# Side-chain replacements in a minibinder against RNA pyrophosphohydrolase

The target is RNA pyrophosphohydrolase from Pseudomonadota.

Target sequence: MELEYQRRPYRPCVGIMLINSNNQIFAGQRIDNHLEAWQMPQGGIDEGEDVETACFREMKEEIGTDKASIIAIHPEWLNYDIPEILADKLWDRKYRGQTQKWVALKFTGTDSDINIKTHIPEFSKWKWISPQQLSSLAAPFKREVYENVLNVFKPYF

Starting binder sequence: MSEEEKEERLMEYIKIFKIVLKKLMKDGSYSDSDIDLLLIIYEVLVKSGNDKIFKKLMEVIKKN

The two are predicted to dock like this:
Amino acid sequence: MELEYQRRPYRPCVGIMLINSNNQIFAGQRIDNHLEAWQMPQGGIDEGEDVETACFREMKEEIGTDKASIIAIHPEWLNYDIPEILADKLWDRKYRGQTQKWVALKFTGTDSDINIKTHIPEFSKWKWISPQQLSSLAAPFKREVYENVLNVFKPYF
Amino acid sequence: MSEEEKEERLMEYIKIFKIVLKKLMKDGSYSDSDIDLLLIIYEVLVKSGNDKIFKKLMEVIKKN
């Protein structure tokens, strides 16, 4: 049982650190967020889709614009396990968790281009945050990944 | 927060968890937002010392 779970692949995902001209980071708050946590955009990579294509598709799907350019790509895939008891109920037991490739994007639009009222909305609110706020505003289970991503991307601000 | 308010919030989380998990198991389609919500509630339940309740909850949740 435990060995079978550990042999499952990860579901591939992309994460987006969107940075504006003031070196602030885009964060959204989930529609159903009872913990008032803030998060950076993320989503699954479709079969046959490369990371760069998935990045801009997810940006447009979640914040309504793709006006950005890539400034850095995290060198590693960051693994994110889902507890076995949950994973056994999800994805027809196919995955043990998610693996995320993070991309830093420089925003080239204006705030008026951002529209979180998309076809299937993920966020109820959004704002620009300082990099120093990222860890404290995130849900606890995301903090380690967010700190890693910020440390890797901070030189490109 | 009073003990009564903490218990009401816990019961609300359990209800939300059941609804979302059953949806994900039934439809086979899901949003990443739904997965994140399950994980948030899982961590709340486990960290509050309610891991026995969580394990029992997972045992009685029936597949579609």

All structures and changes in binding described here are computed predictions, not measurements.

## L39F/Y42L

In the binder's second helix, Leu39 rests against target Tyr80, Ile82 and Phe141, and Tyr42 against target Pro83 and Leu86. Predicted affinity falls, so the starting design remains the running best. The binder shifts: Phe39 leaves target Phe141 and reaches Trp91, Gly97 and Gln98, while Leu42 trades target Leu86 for Ile82. Both replacements are hydrophobic, which suggests that shape matters on this patch.

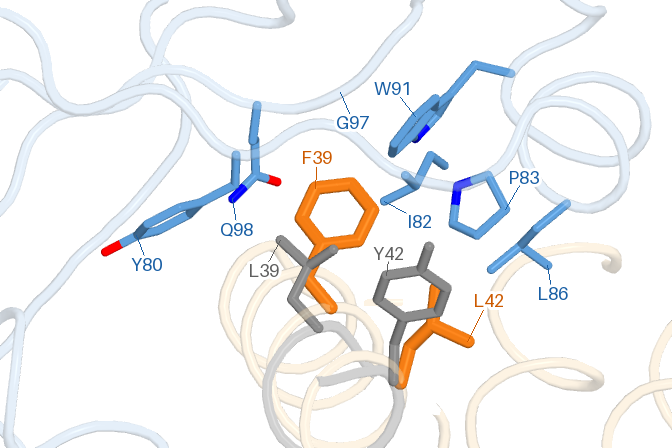
L39F/Y42L near target Tyr80, Ile82 and Leu86, with the old binder laid onto the new pose, old side chains gray, new ones orange and target residues blue. Dashes in these pictures mark polar contacts in a single prediction; a bond that most other predictions lack is treated as absent in the text.

## R9M/M25V/Y30F/S33T

Binder Arg9 grazes target His34 and Leu35, Met25 contacts target Lys89, Tyr30 meets target Trp91, and Ser33 hydrogen-bonds to target Arg30. The predicted effect is negative. Met9 and Val25 make no steady contact, Phe30 moves to target Leu90, and Thr33 bonds to target Glu122 instead. Several small losses may add up.

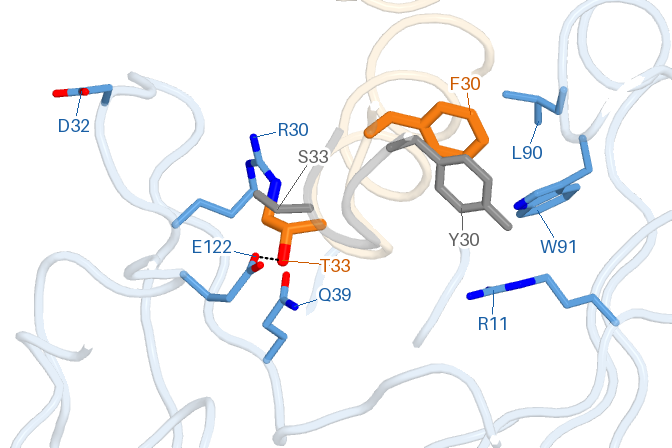
S33T and Y30F with target Arg30, Leu90, Trp91 and Glu122.

## I16V/L38Q

Binder Ile16 lies against target His34, and Leu38 brushes target Leu90. The design shows a large predicted loss and cannot be placed reliably on the target. A polar glutamine may disturb hydrophobic packing around the second helix, although the smaller valine could also contribute.

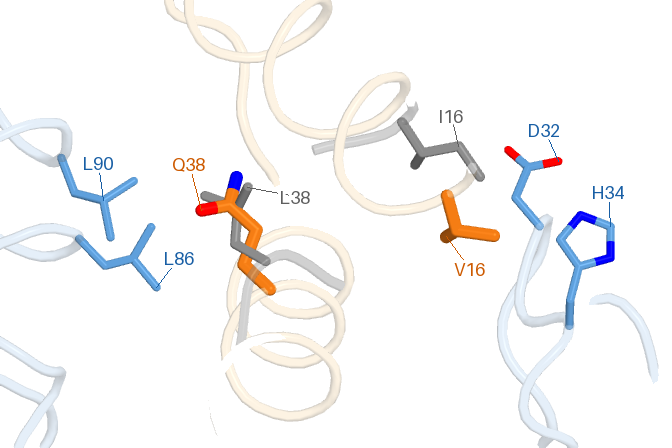
I16V/L38Q with target His34, Leu86 and Leu90.

## I40H

Ile40, in the binder's second helix, sits among target Leu35, Ala139 and Phe141. Predicted affinity rises, and this design becomes the running best. His40 keeps those neighbours and adds a hydrogen bond to target Arg30, so the site seems to suit a ring that can both pack and bond. In the binder's third helix, Ile61 takes over from Phe54 against target Ile85 and Leu86.

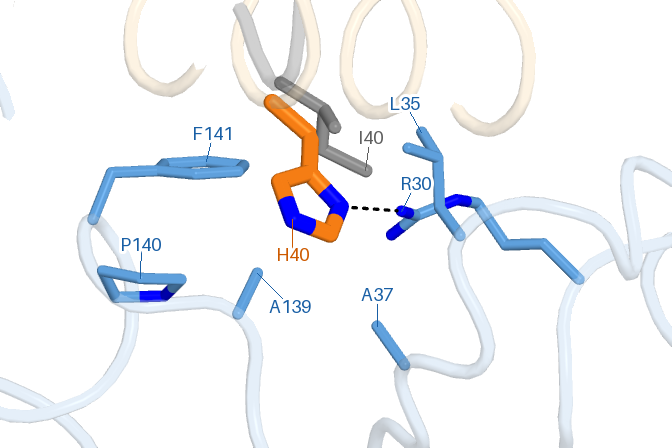
I40H with target Arg30, Leu35, Ala139 and Phe141.

## L37M/N64Q

Binder Leu37 contacts target Leu35, and the terminal Asn64 skims target Lys89. The pair is predicted to be deleterious and is dropped. The binder adopts a different pose, with Met37 against target Asn33 and Phe141 and Gln64 free of steady contact. The longer methionine may favor this rearrangement.

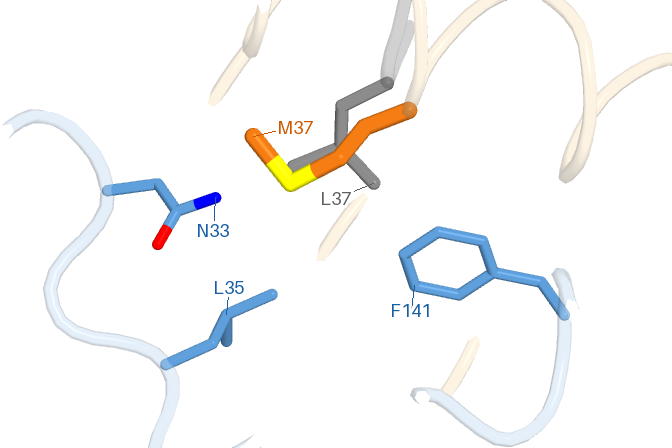
L37M with target Asn33, Leu35 and Phe141, the old binder laid onto the new pose.

## R9Q/L39E

Binder Arg9 is at the edge of target His34, while Leu39 nestles among target Tyr80, Ile82 and Phe141. Predicted affinity falls sharply, and no dependable pose emerges. The likelier cause is Glu39, since burying a carboxylate among hydrophobic side chains is costly.

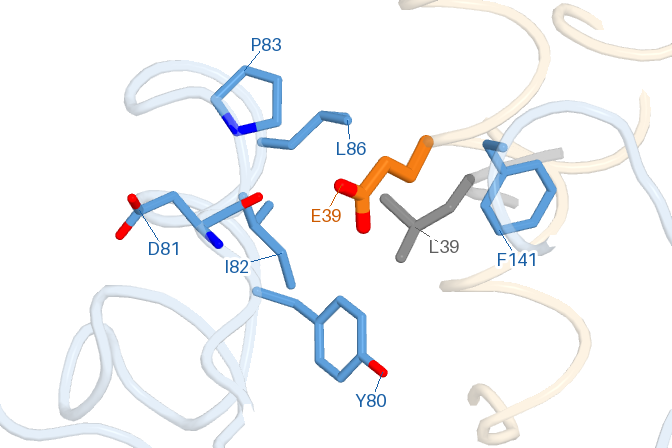
L39E with target Tyr80, Ile82 and Phe141.

## S31Y/D36Y/L37R/K62D

Binder Asp36 forms a salt bridge with target Lys142 beside Phe141, and Leu37 contacts target Leu35. Ser31 and Lys62 lightly touch target Glu122 and Lys89, respectively. The result is a large predicted loss. Tyr36 hydrogen-bonds to target Gln42, Gln98 and Gln100, Tyr31 reaches target Ile120, and Asp62 pairs with target Lys89. These additions apparently cannot offset losing the Lys142 bridge, the Leu35 contact and the packing of binder Ile61.

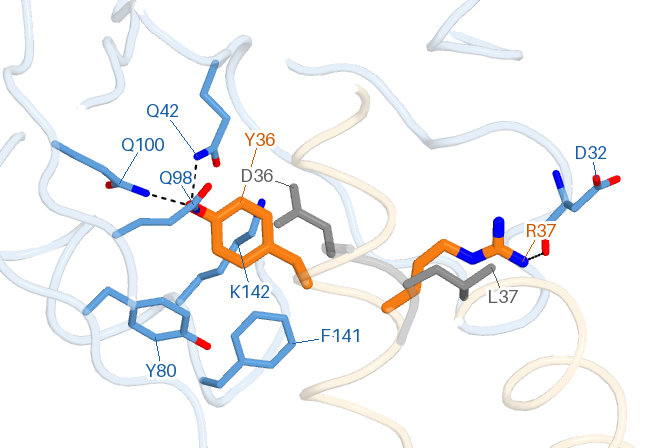
D36Y and L37R with target Asp32, Gln42, Gln98 and Lys142.

## L37V/H40N

Binder Leu37 and His40 both touch target Leu35, and the histidine also engages target Arg30, Ala139 and Phe141. The predicted effect is strongly negative. Val37 hardly reaches the target, and Asn40 retains only Phe141. Both side chains are probably too short to fill this region.

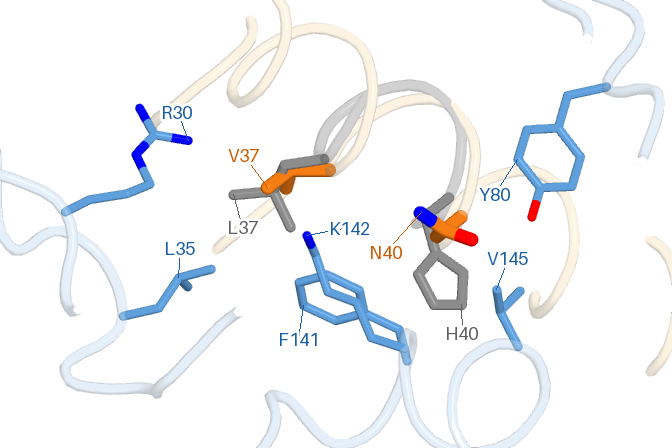
H40N and L37V with target Arg30, Leu35 and Phe141, the old binder laid onto the new pose.

## F17L/L24Y/D32Y/N64D

Binder Phe17 and Leu24 meet target Leu86 and Leu90, respectively, and Asn64 grazes target Lys89. Binder Asp32 pairs with target Arg11, lies against Gly43 and bonds to the Gly44 backbone. Predicted affinity falls steeply, leaving the pose uncertain. Tyrosine may be too bulky for the polar site at position 32, though the first-helix replacements could matter too.

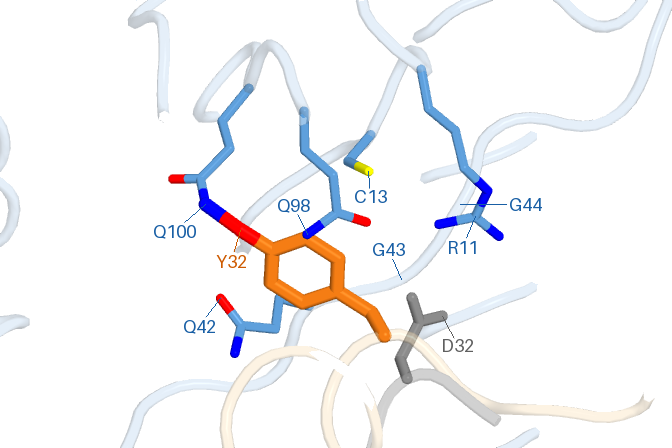
D32Y with target Arg11, Gly43 and Gly44.

## R9H/Y13N/D32Q/D36F

Binder Arg9 brushes target His34, and Tyr13 covers target Leu35. Binder Asp32 and Asp36 form salt bridges with target Arg11 and Lys142. A large predicted loss follows, with no trustworthy placement. Removing both bridges and an aromatic contact together may be too much, but no single replacement can be blamed.

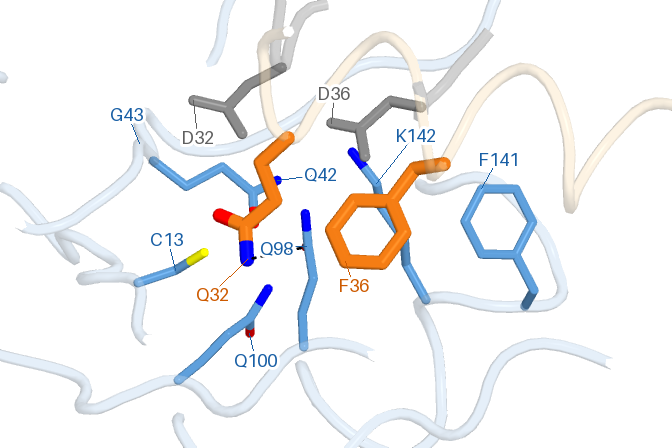
D32Q and D36F with target Gln42, Gln98, Phe141 and Lys142.

## S31P/I41L

Binder Ser31, just before the second helix, only skims target Glu122, as Ile41 does target Leu35. The pair is predicted to be beneficial and joins His40 in the running best. Leu41 now settles against Leu35, and binder Tyr30 and Ile35 gain contact with target Leu90. Leucine's branching may fit better, while Pro31, without a steady target contact, may stiffen the entry to the helix.

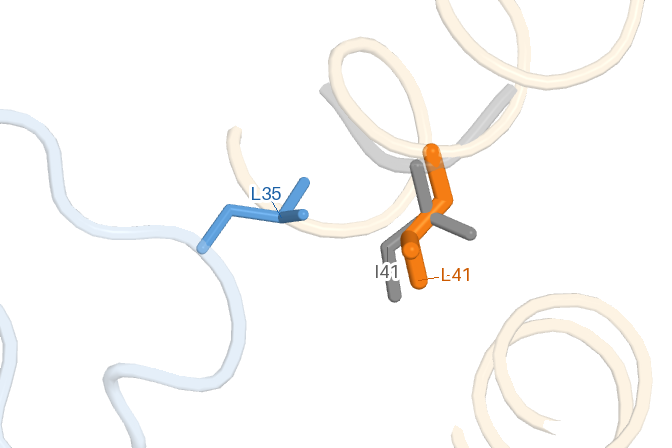
I41L with target Leu35.

## M25V/G28N/D32Q/N64Q

Binder Met25 contacts target Lys89, Asn64 grazes it, and Gly28 has no steady partner. Binder Asp32 engages target Arg11 and the Gly44 backbone. This design brings a predicted gain, and all four replacements enter the running best. Gln32 gives up the salt bridge to lie against target Gln42 and hydrogen-bond to Gln98, while contacts at the other three positions change little. A neutral amide may suit this polar site, though its effect is not isolated.

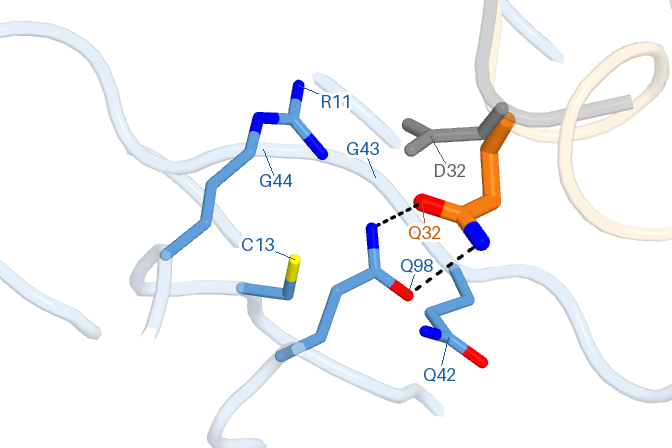
D32Q with target Arg11, Gln42 and Gln98.

## K18E/K62E

Binder Lys18 has no steady target contact, and Lys62 just reaches target Lys89. Predicted affinity falls. The glutamates leave this picture unchanged, with no salt bridge to Lys89, so the contacts do not explain the loss.

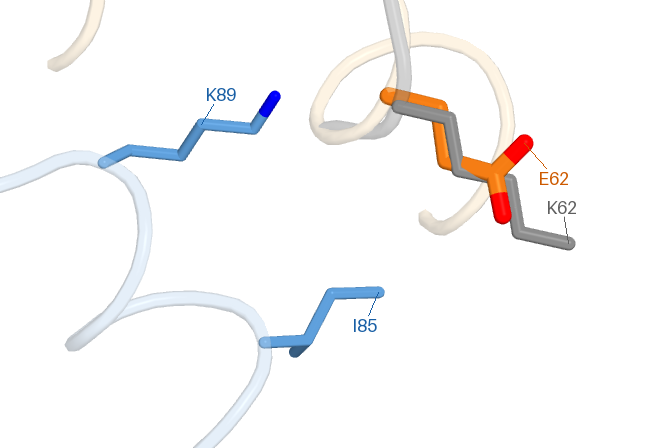
K62E with target Ile85 and Lys89.

## E8K/V20L

Neither Glu8 nor Val20, in the binder's first helix, consistently touches the target. The predicted effect is negative. The new residues also stay clear, but binder Tyr13 and Leu24 lose target Leu35 and Leu90, and binder Asp36 loses a hydrogen bond to target Gln39. The larger Leu20 may alter how the helices sit together.

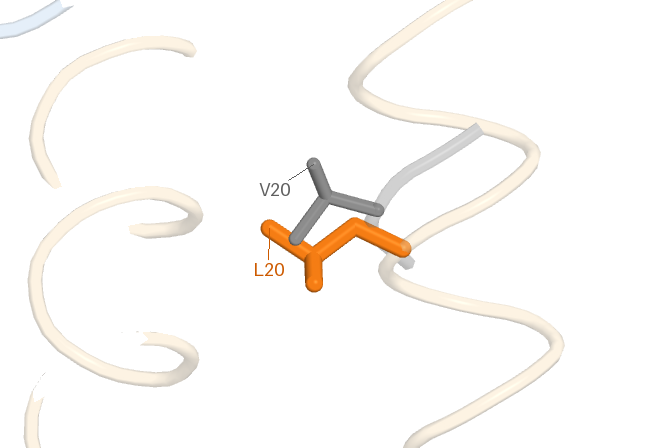
V20L, with no target residue close enough to be drawn.

## V25M/Q32E

Binder Val25 touches target Lys89, and Gln32 engages target Gln42 and Gln98. The pair is predicted to be strongly deleterious. Met25 keeps the Lys89 contact, whereas Glu32 leaves both glutamines for target Gly43 and a salt bridge with Arg11. Binder Glu43 also stops packing against target Phe141. Since earlier running bests carry Met25, the glutamate is the likelier cause despite its bridge.

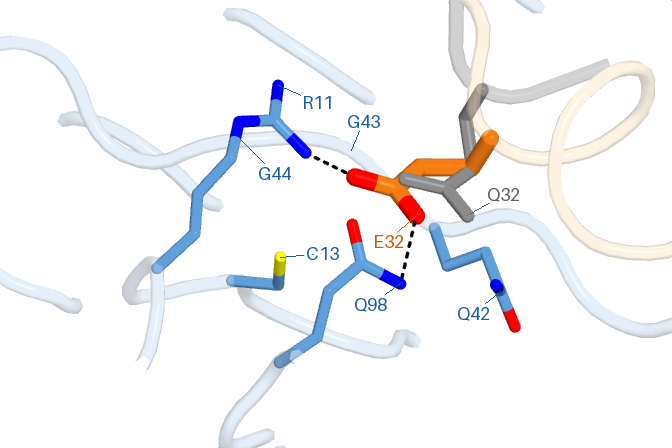
Q32E with target Arg11, Gln42, Gly43 and Gln98.

## V25D/P31H/S33V/L37N

In the running best, Val25 contacts target Lys89 and Leu37 target Arg30, while Pro31 brushes target Glu122 and Ser33 hydrogen-bonds to it. Predicted affinity falls a long way. Asp25 loses Lys89, Val33 bonds to Glu122 only through its backbone, and binder Phe17 leaves target Leu86. New contacts, including His31 against target Ile120 and a bond from Asn37 to Arg30, seem insufficient to compensate.

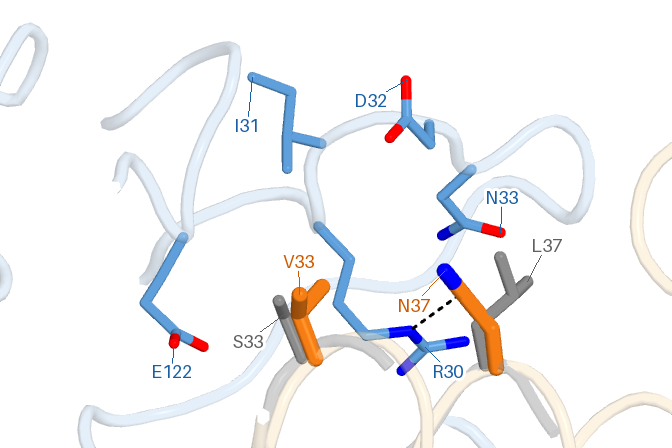
S33V and L37N with target Arg30, Ile31 and Glu122.

## Q32E/I35V/L41M/K62Q

Binder Gln32 meets target Gln42 and Gln98, Ile35 lies against target Trp91, Leu41 against target Leu35, and Lys62 skims target Lys89. The predicted loss is large. Glu32 hydrogen-bonds to target Gln42, Gln100 and the Gly43 backbone, and Val35 adds target Ile82 and Gln98, but Met41 loses its contact. Binder Glu43 again stops packing against target Phe141, suggesting that glutamate at position 32 unsettles the helix further along.

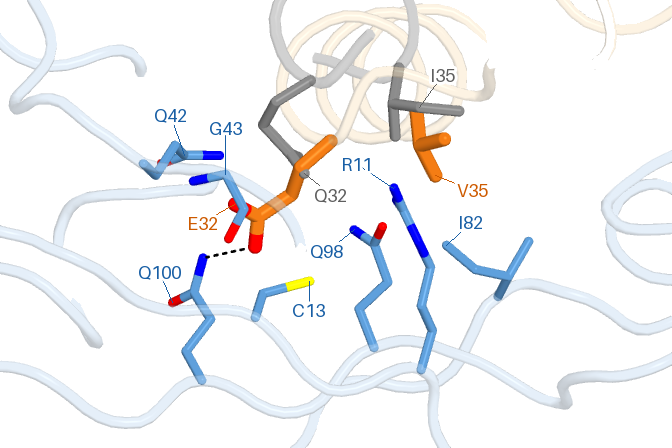
Q32E and I35V with target Gln42, Ile82, Gln98 and Gln100.

## Y30E/L37E/V44R/K62D

Binder Tyr30 covers target Leu90 and Trp91 and bonds to the latter's backbone. Leu37 contacts target Arg30, Val44 meets target Leu35, and Lys62 grazes target Lys89. The predicted effect is strongly negative. Glu37 gains a salt bridge with Arg30, but Glu30 detaches, and Arg44 and Asp62 make only glancing contact. Trading hydrophobic packing for charge probably accounts for the loss.

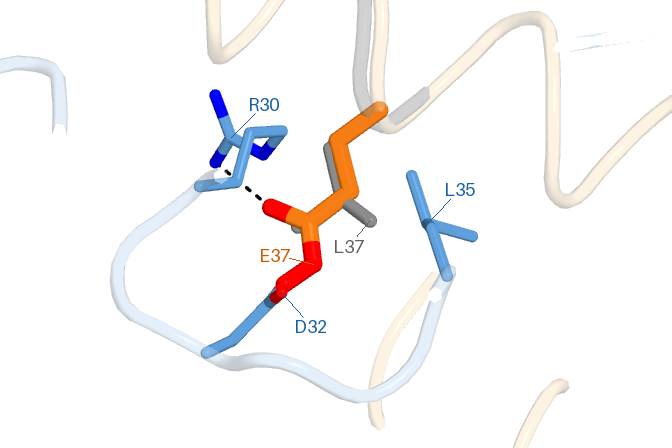
L37E with target Arg30, Asp32 and Leu35.

## Q32R/L39M/E43V/I61V

Binder Gln32 engages target Gln42 and Gln98, and Leu39 target Tyr80, Ile82 and Phe141. Binder Glu43 bonds to the Phe141 backbone, and Ile61 rests on target Ile85, Leu86 and Lys89. Predicted affinity falls sharply, with no reliable pose. Arg32 may be repelled by target Arg11, but three other interface residues change with it.

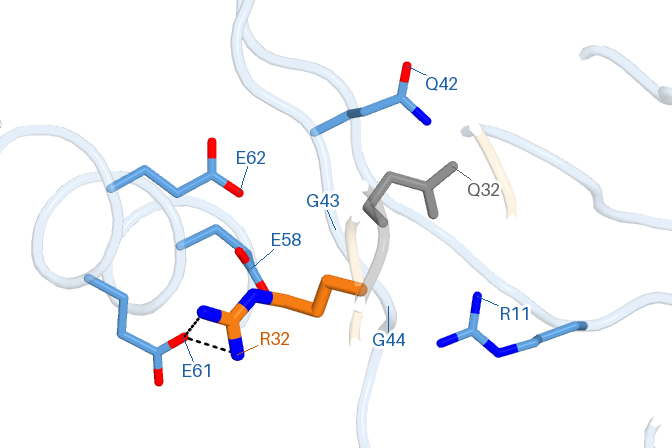
Q32R with target Arg11, Gln42 and Glu58.

## The design with M25V/G28N/S31P/D32Q/I40H/I41L/N64Q

The best design overall carries these seven replacements. It shows a large predicted gain over the start, and its interface is modelled with confidence.

Final binder sequence: MSEEEKEERLMEYIKIFKIVLKKLVKDNSYPQSDIDLLLHLYEVLVKSGNDKIFKKLMEVIKKQ

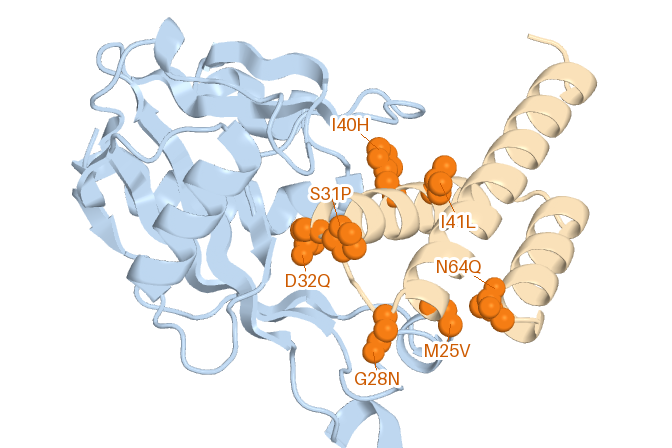
The final complex, with the target pale blue, the binder pale orange and side chains that differ from the start as orange spheres.

## What this target wants from a binder

The predictions favor an interface carried by the binder's second helix. Its hydrophobic side chains are Ile35 against target Trp91, Leu37 along target Arg30, Leu39 among target Tyr80, Ile82 and Phe141, Leu38 and Tyr42 around target Leu86, and Leu41 and Val44 on target Leu35. Binder Tyr13, Phe17, Leu24, Tyr30 and Ile61 extend this surface.

Histidine is favored over isoleucine at binder position 40, the only replacement tested alone. It keeps its contacts with target Leu35, Ala139 and Phe141 in the final model, though not its bond to Arg30. The other preferences are inferred from combined replacements: a neutral glutamine at 32 facing target Gln42 and Gln98, serine at 33 for target Glu122, aspartate at 36 for target Lys142 and Gln39, and glutamate at 43 for the target's Phe141 backbone.

The predictions disfavor designs with glutamate, arginine or tyrosine at binder position 32, an aromatic at 36, or substitutes for the leucines at 37 to 39, especially polar or charged ones. New salt bridges and hydrogen bonds repeatedly accompany a predicted loss when existing hydrophobic packing is given up.